Fitting a nanobody to a Streptomyces glyoxalase

The chemical problem at this site was how to cover a mixed surface. The target, a Streptomyces glyoxalase, presented a loop rich in proline and methionine beside strands carrying both greasy and polar side chains. A binder had to bury the nonpolar parts without stranding the polar ones. All complexes here were modelled, so both structures and binding outcomes are predictions rather than measurements.

Target: MSTPAAGPPLPVTTLLAVAPVTDLPRATTWYTHLLGRPADTHPMPSLAEWQLTPDTWLQLFHSPEHAGSTLINIGVPDLDRALAELAERGLEADTPQEGAGGTVRFAALYDPEGNRVTLIEGRG

Starting nanobody: EVQLVESGGGLVQAGGSLRLSCVASGIILPNGAMAWYRQPPGNERDWVATILGGMTDYADSVKGRFTVSRDNAKNTLYLQMNSLEPEDTATYYCWDKSHDIWGQGTLVTVSS

Modelled complex:
């Protein structure tokens, strides 16, 4: 006998995360190195975007007045491997940290605007 | 199905103003990227302005003169065009990034 379910969850189909930037070409280069490939689309001068998963996108948008305060968390399957590959591409991260009794490991990187990108590996 | 219909174009003297509207007839992504482009006669389509969420950006040629805005309740994207110049003469199109669809355009003619 199943427990009665709460009301239905929000039926999410897509997530688009936006990072406002002051220098779109420079930011695009940094995220190309982070993600290991060029933007999937650059549909207009103000916008570059990568499809991170089938339903998830990262968008860089030129908006100087909103730039520099974005925090993005990206889950990866193997943090040590990811950091080693990023170091080969010239990207350095903060020292990895642990949380939740060792069930989560994470490390932050900072783009040229000062936006924080944290790579997270869940072990739990 | 989403369709975009622009309106508000016409003939205006240099120095004048117009406001263009782009009405969506279906579900669009709230706060998603939408843009205005323009195509001068016999030329390629040029980017004019983008709105994404509450953020906006403009081509250098129109910055300070044009303002893009959006009314999500009315499913409408606007372009307020001030201090119009003859080189602003073009067919203006709105574009919805999420559906990759264009309107049919509205003609703006700026006479000297």
């Amino acid at each position: 006998m199943s427990t009665p379910a709460a009301g239905p969850p929000l039926p999410v189909t897509t997530l688009l995360a936006v990072a406002p930037v002051t220098d779109l070409p420079r930011a695009t280069t940094w995220y190309t190195h982070l993600l290991g490939r060029p933007a999937d689309t650059h549909p207009m001068p103000s916008l570059a975007e990568w499809q991170l998963t089938p339903d998830t996108w990262l968008q860089l948008f030129h908006s100087p007045e909103h730039a520099g305060s974005t925090l993005i968390n990206i889950g990866v399957p193997d943090l040590d491997r990811a950091l080693a590959e990023l170091a080969e591409r010239g990207l350095e991260a903060d020292t990895p940290q642990e949380g939740a009794g060792g069930t989560v490991r994470f490390a932050a990187l900072y783009d040229p605007e000062g936006n924080r990108v944290t790579l997270i590996e869940g072990r739990g | 199905e989403v369709q975009l219909v622009e309106s508000g174009g016409g003939l205006v003297q240099a120095g004048g103003s117009l406001r263009l509207s782009c009405v969506a007839s279906g579900i669009i992504l709230p706060n998603g990227a939408m843009a205005w482009y323009r195509q001068p006669p016999g030329n390629e389509r040029d980017w004019v302005a983008t709105i994404l969420g509450g953020m906006t950006d403009y081509a250098d040629s129109v910055k300070g003169r044009f303002t893009v805005s959006r009314d999500n309740a009315k499913n409408t994207l606007y372009l307020q065009m001030n201090s119009l110049e003859p080189e602003d003469t073009a067919t203006y199109y709105c574009w919805d990034k999420s559906h990759d669809i264009w309107g049919q355009g509205t003609l703006v003619t700026v006479s000297s």

Numbering is sequential along each chain, not an antibody scheme. At the start, the binder's CDR2 (T50, L52, M55, D57) surrounded target F61. From CDR3, W95 covered target P43 and M44, and K97 reached target E49. Each step mutated the reference, meaning the best binder so far, and was compared with it.

Here's my read on step 1, L52D with D57P in CDR2: probably a large loss in affinity. L52 had rested against target V18 and F61, while D57 had hydrogen-bonded to target S46 and H62. The variant could not be placed reliably. Putting a charge on a greasy patch and removing a polar anchor could each have hurt.

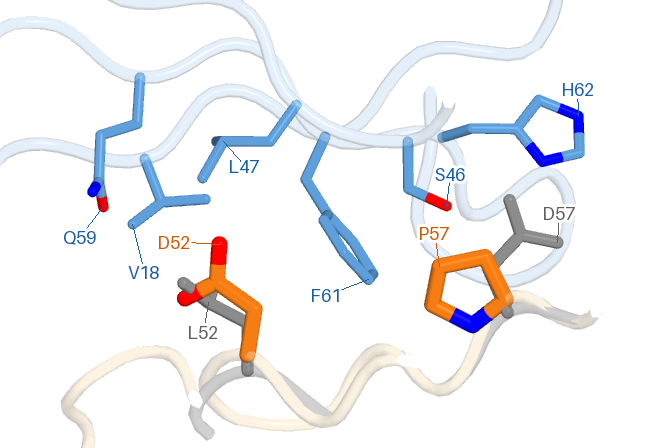
L52D and D57P overlaid on the earlier pose near target V18, S46, F61 and H62, with old side chains gray, new ones orange and target residues blue. These views use one predicted model apiece and draw its polar contacts as dashes; the discussion ignores those that don't recur across predictions.

In step 2, grafting D57I and W95R onto the reference loosened its predicted grip greatly, and no dependable pose emerged. Isoleucine cannot make aspartate's side-chain hydrogen bonds, and arginine is a poor substitute for a flat indole over target P43 and M44. Either could have been responsible.

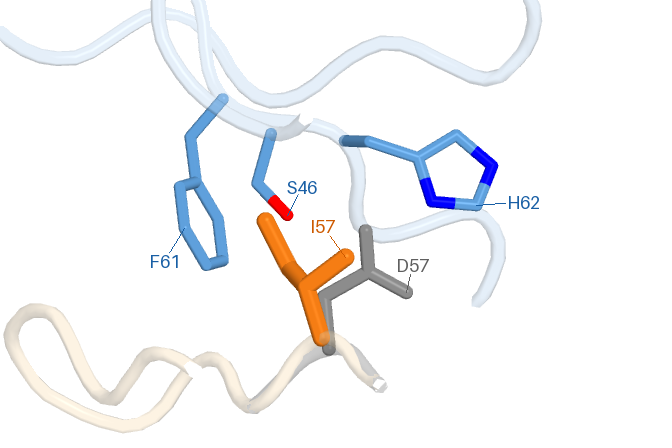
D57I overlaid on the earlier pose beside target S46, F61 and H62.

For step 3, the model suggested that K97Y with S98D in CDR3 enhanced recognition. K97 had formed a salt bridge with target E49 and touched P43 and L47. Y97 kept those neighbours, hydrogen-bonded to target E49 and T41, and added contact with M44. Framework Y37 lost its hydrogen bond to the target's P43 backbone, and position 98 made no steady contact either way. I suspect the tyrosine, whose ring and hydroxyl suit a mixed surface, though it wasn't tested alone. Both mutations entered the reference.

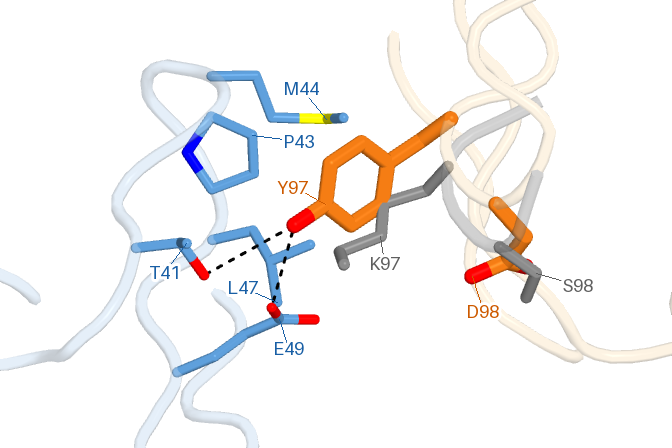
K97Y and S98D with target T41, P43, M44, L47 and E49.

Under step 4's L29F in CDR1 and D98E in CDR3, predicted binding was essentially unaffected. Neither position had a steady target contact before or after, which fit the outcome. The reference stayed as it was.

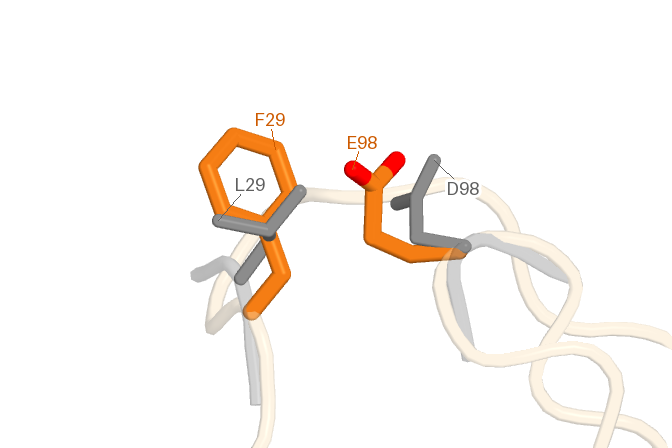
L29F and D98E, with no target residue close enough to draw.

My read on step 5, L52Y with D57N, was a probable loss in affinity. Y52 kept target V18 and F61 and added a hydrogen bond to Q59. N57 bonded to the target's H62 backbone, but lost aspartate's bond to S46 and its contact with F61. Binder Y97 also let go of target T41 and M44. The new bond apparently did not cover those losses.

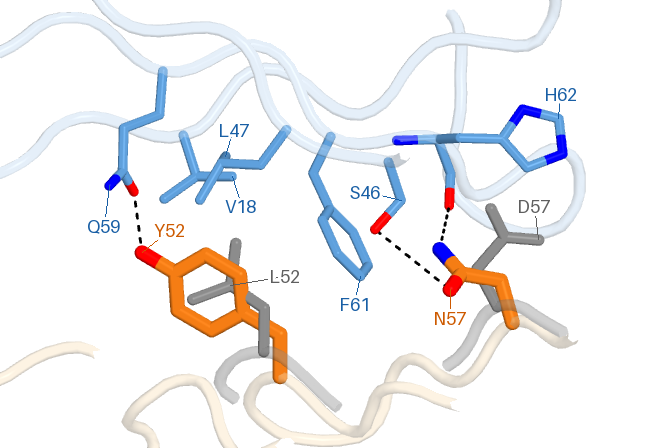
L52Y and D57N among target V18, S46, Q59, F61 and H62.

In step 6, adding Y97H and H99E loosened the modelled grip. H97 still touched target P43 and hydrogen-bonded to E49, but T41, M44 and L47 dropped away, plausibly because the smaller ring spanned less surface. Binder Y37 regained its backbone bond, and position 99 had no steady contact in either form.

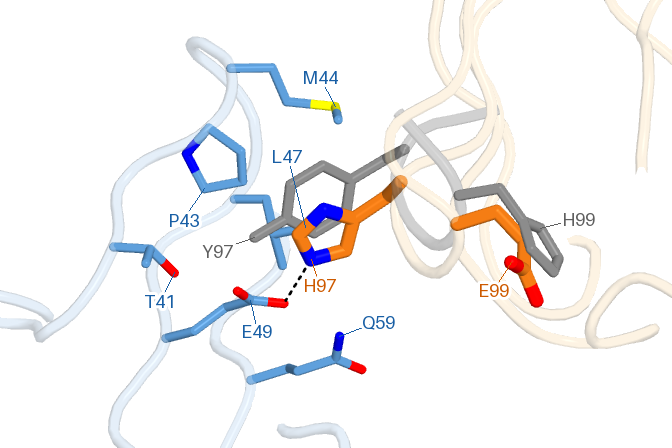
Y97H and H99E with target T41, P43, M44, L47 and E49.

The model suggested that step 7, G54D in CDR2 with Y97R, strongly hindered recognition. R97 made a salt bridge with target E49 but gave up tyrosine's other partners, and the pose shifted. Position 54 made no steady contact, although replacing glycine could have strained the loop. A charge pair was evidently not enough here.

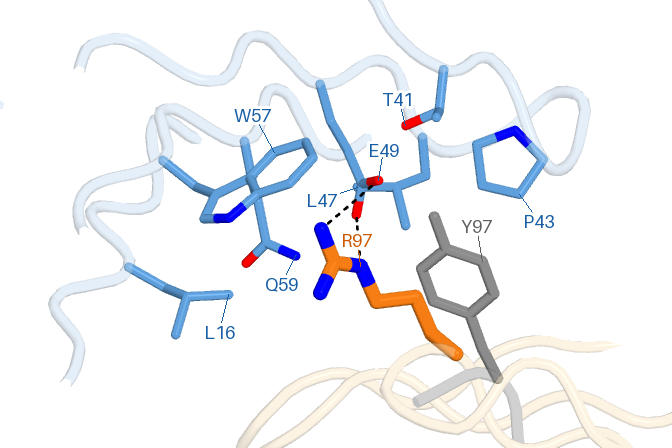
Y97R near target T41, P43, L47 and E49.

Under L52W and D57L in step 8, predicted binding was far worse, with no trustworthy placement. Leucine at 57 could not hydrogen-bond to target S46 and H62, and tryptophan may have been too bulky beside V18 and F61. The reference was still the one from step 3.

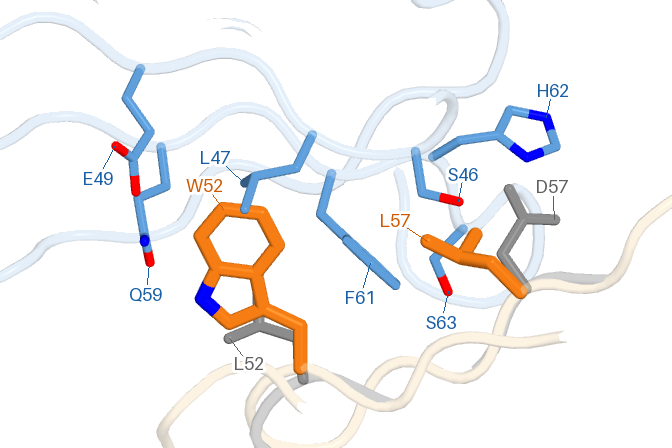
L52W and D57L overlaid on the earlier pose near target S46, Q59, F61 and H62.

I read step 9, T50I with T56G in CDR2, as a probable loss in affinity. I50 touched target M44 and F61 just as threonine had, while G56 gave up glancing contacts with target F61, H62 and S63. Target M44 gained binder W47 as a neighbour but lost W95 and Y97. Extra bulk at 50 may have disturbed that packing, or glycine may have loosened the loop.

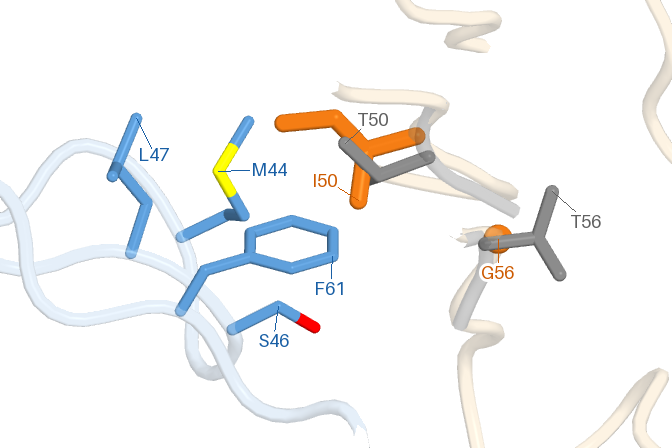
T50I and T56G with target M44, S46, L47 and F61.

Grafting on D57Y and Y97K in step 10 weakened the predicted grip sharply and left the pose unresolved. Lysine at 97 had supported a pose in the starting design, so I lean toward blaming the large ring that replaced the aspartate beside target S46 and H62. Losing Y97's contacts probably added to the cost.

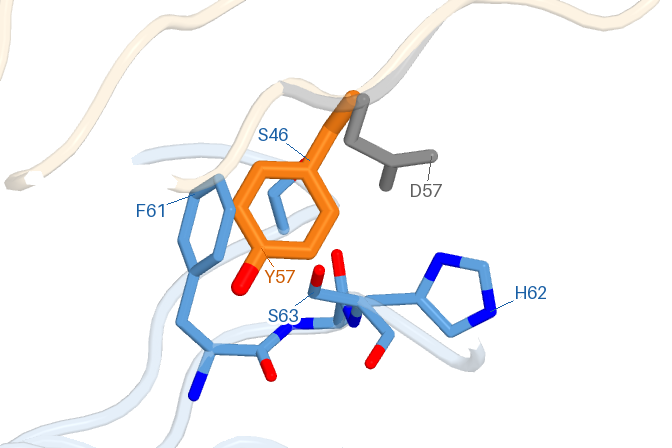
D57Y overlaid on the earlier pose near target S46, F61, H62 and S63.

For step 11, the model suggested that L52E with D57N badly hindered recognition, and it found no convincing complex. This differed from step 5 only at position 52, where tyrosine had allowed a pose. That pointed to glutamate as the extra damage, presumably because its charge suited target V18 and F61 poorly.

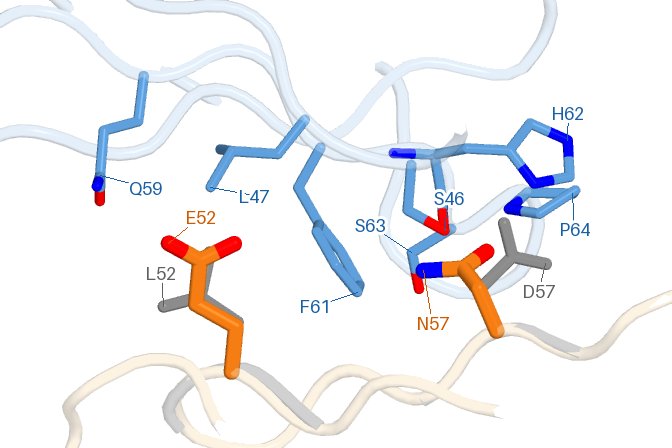
L52E and D57N overlaid on the earlier pose near target S46, Q59, F61 and H62.

With A33F in CDR1 and D57E in step 12, computed binding was far worse and the placement uncertain. A33 had only brushed target M44 and L47, perhaps leaving no room for a ring. Glutamate kept the charge at 57, but its extra methylene may have misaligned it with target S46 and H62.

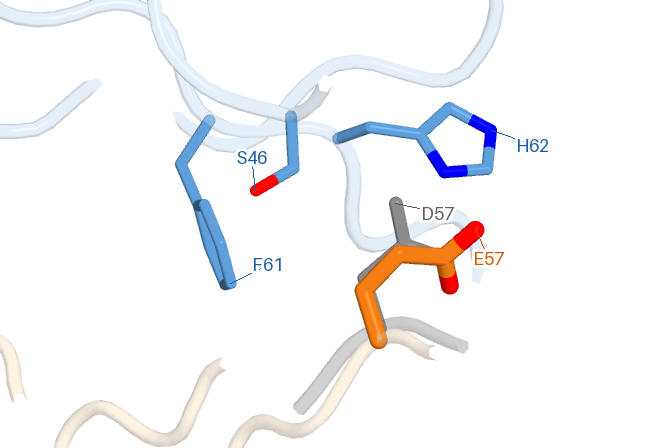
D57E beside target S46, F61 and H62.

My read on step 13, T50M with Y97W, was probably a large loss in affinity. No reliable pose remained to inspect. Both mutations enlarged residues bordering target M44, so crowding was plausible, and tryptophan lacked the hydroxyl that had reached target T41 and E49.

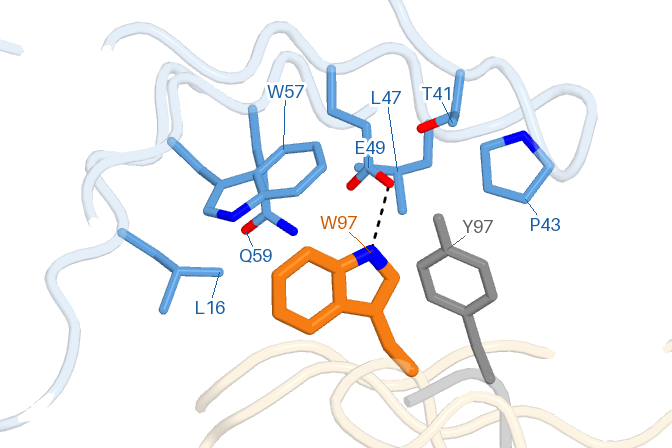
Y97W near target T41, P43, L47 and E49.

In step 14, grafting P30G in CDR1 and D98T onto the reference improved its predicted grip. Neither position touched the target steadily before or after, and the only addition was binder T50 meeting target S46. The contacts don't really explain this result, though altered loop flexibility or charge might. Both mutations were carried forward.

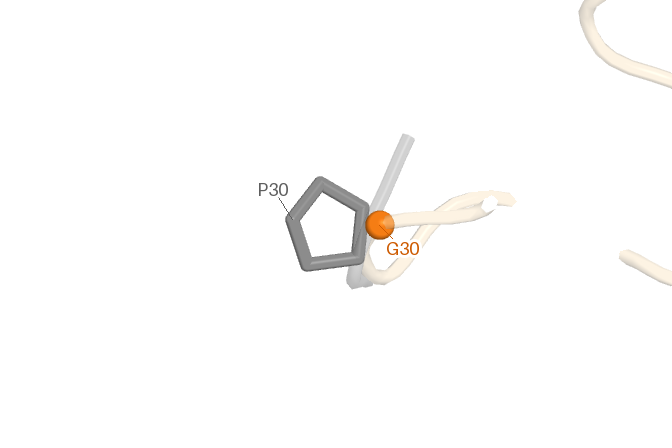
P30G, with no target residue near enough to be shown.

The model suggested that step 15, A33Y with Y97F, greatly hindered recognition compared with the new reference. The binder found no well-defined position. Phenylalanine removed the hydroxyl that had bonded to target T41 and E49, but the ring at 33 could have crowded target M44 and L47, so this wasn't a clean test of the hydroxyl.

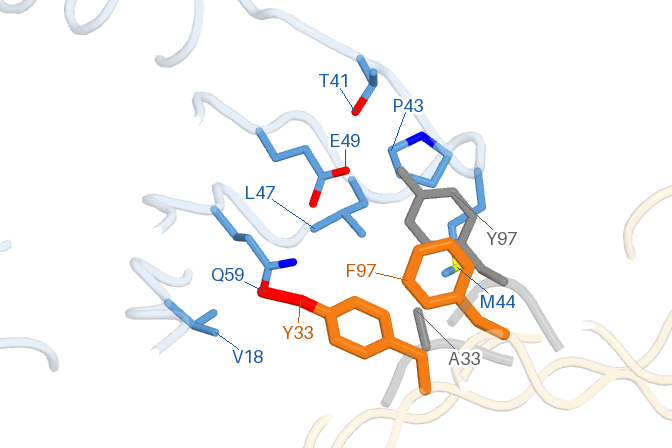
Y97F and A33Y among target T41, P43, M44, L47 and E49.

Under M55L and D57R in step 16, predicted binding was far worse, without a credible pose. M55 had lain against target P20, F61, S63 and H66, a spread that branched leucine might not match. Arginine reversed the charge at 57 and added considerable length beside target S46 and H62.

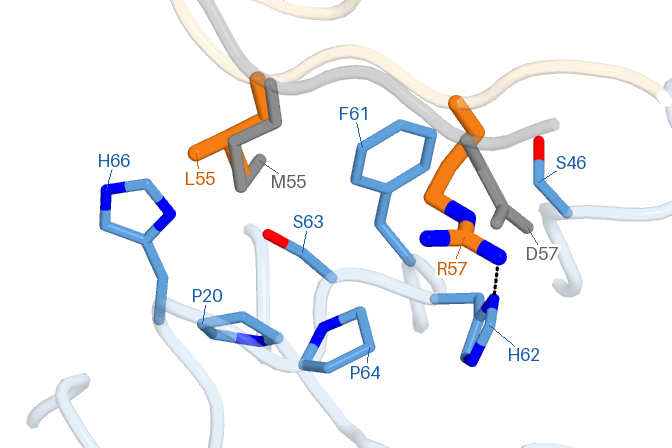
M55L and D57R near target P20, S46, F61, H62, S63 and H66.

I read step 17, A33K with Y97L, as probably a large loss in affinity, and the model could not settle on a complex. Lysine put a long, charged chain where alanine had skimmed the target's nonpolar M44 and L47. Leucine offered no hydrogen bonds to target T41 or E49.

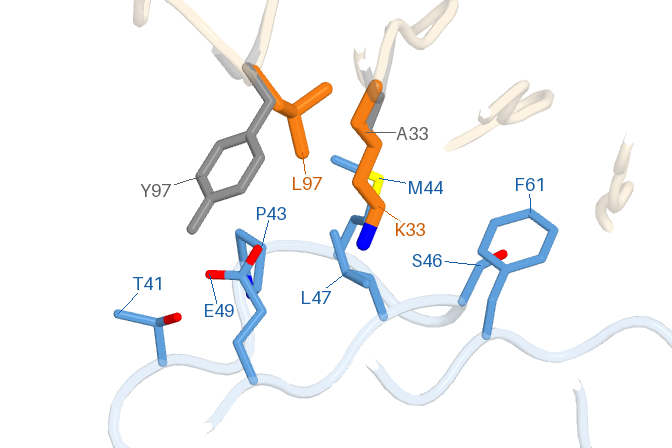
Y97L and A33K overlaid on the earlier pose near target T41, M44, L47 and E49.

The best design overall came from step 14 and carried P30G, K97Y and S98T relative to the start. It was predicted to bind far better than the starting nanobody, although its modelled interface was only moderately confident.

Final nanobody: EVQLVESGGGLVQAGGSLRLSCVASGIILGNGAMAWYRQPPGNERDWVATILGGMTDYADSVKGRFTVSRDNAKNTLYLQMNSLEPEDTATYYCWDYTHDIWGQGTLVTVSS

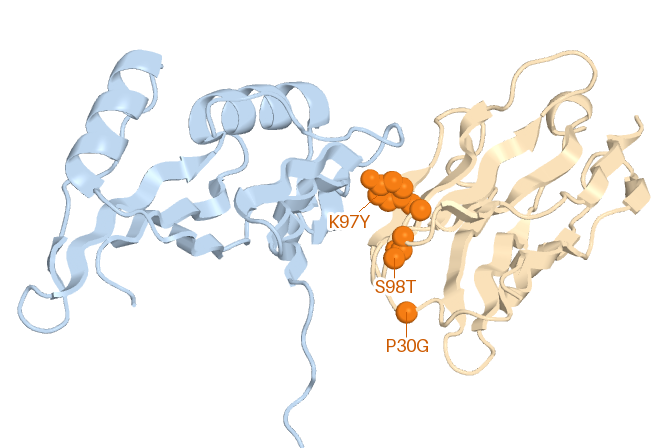
The final complex, with the target pale blue, the binder pale orange and side chains that differ from the start as orange spheres.

For this target, the predictions favored nonpolar cover with well-placed hydrogen bonds at its edges. Binder 97 did best as tyrosine, with its ring over target P43, M44 and L47 and its hydroxyl reaching T41 and E49. Binder 57 did best as a short aspartate bonding to target S46 and H62, and every variant that replaced it fared worse. Binder L52 and M55 supplied greasy contact around target F61, compact T50 sat between target M44 and F61, and W47 and W95 covered the target's P43 to P45 stretch.

The predictions argued against acids at binder 52, large residues at 33, extra bulk at 50, and trading Y97 for a salt bridge. Positions 30 and 98, away from the interface, had room for change. Every mutation came paired with another, so these preferences are inferences, and the pairs are worth splitting before you rely on any single one.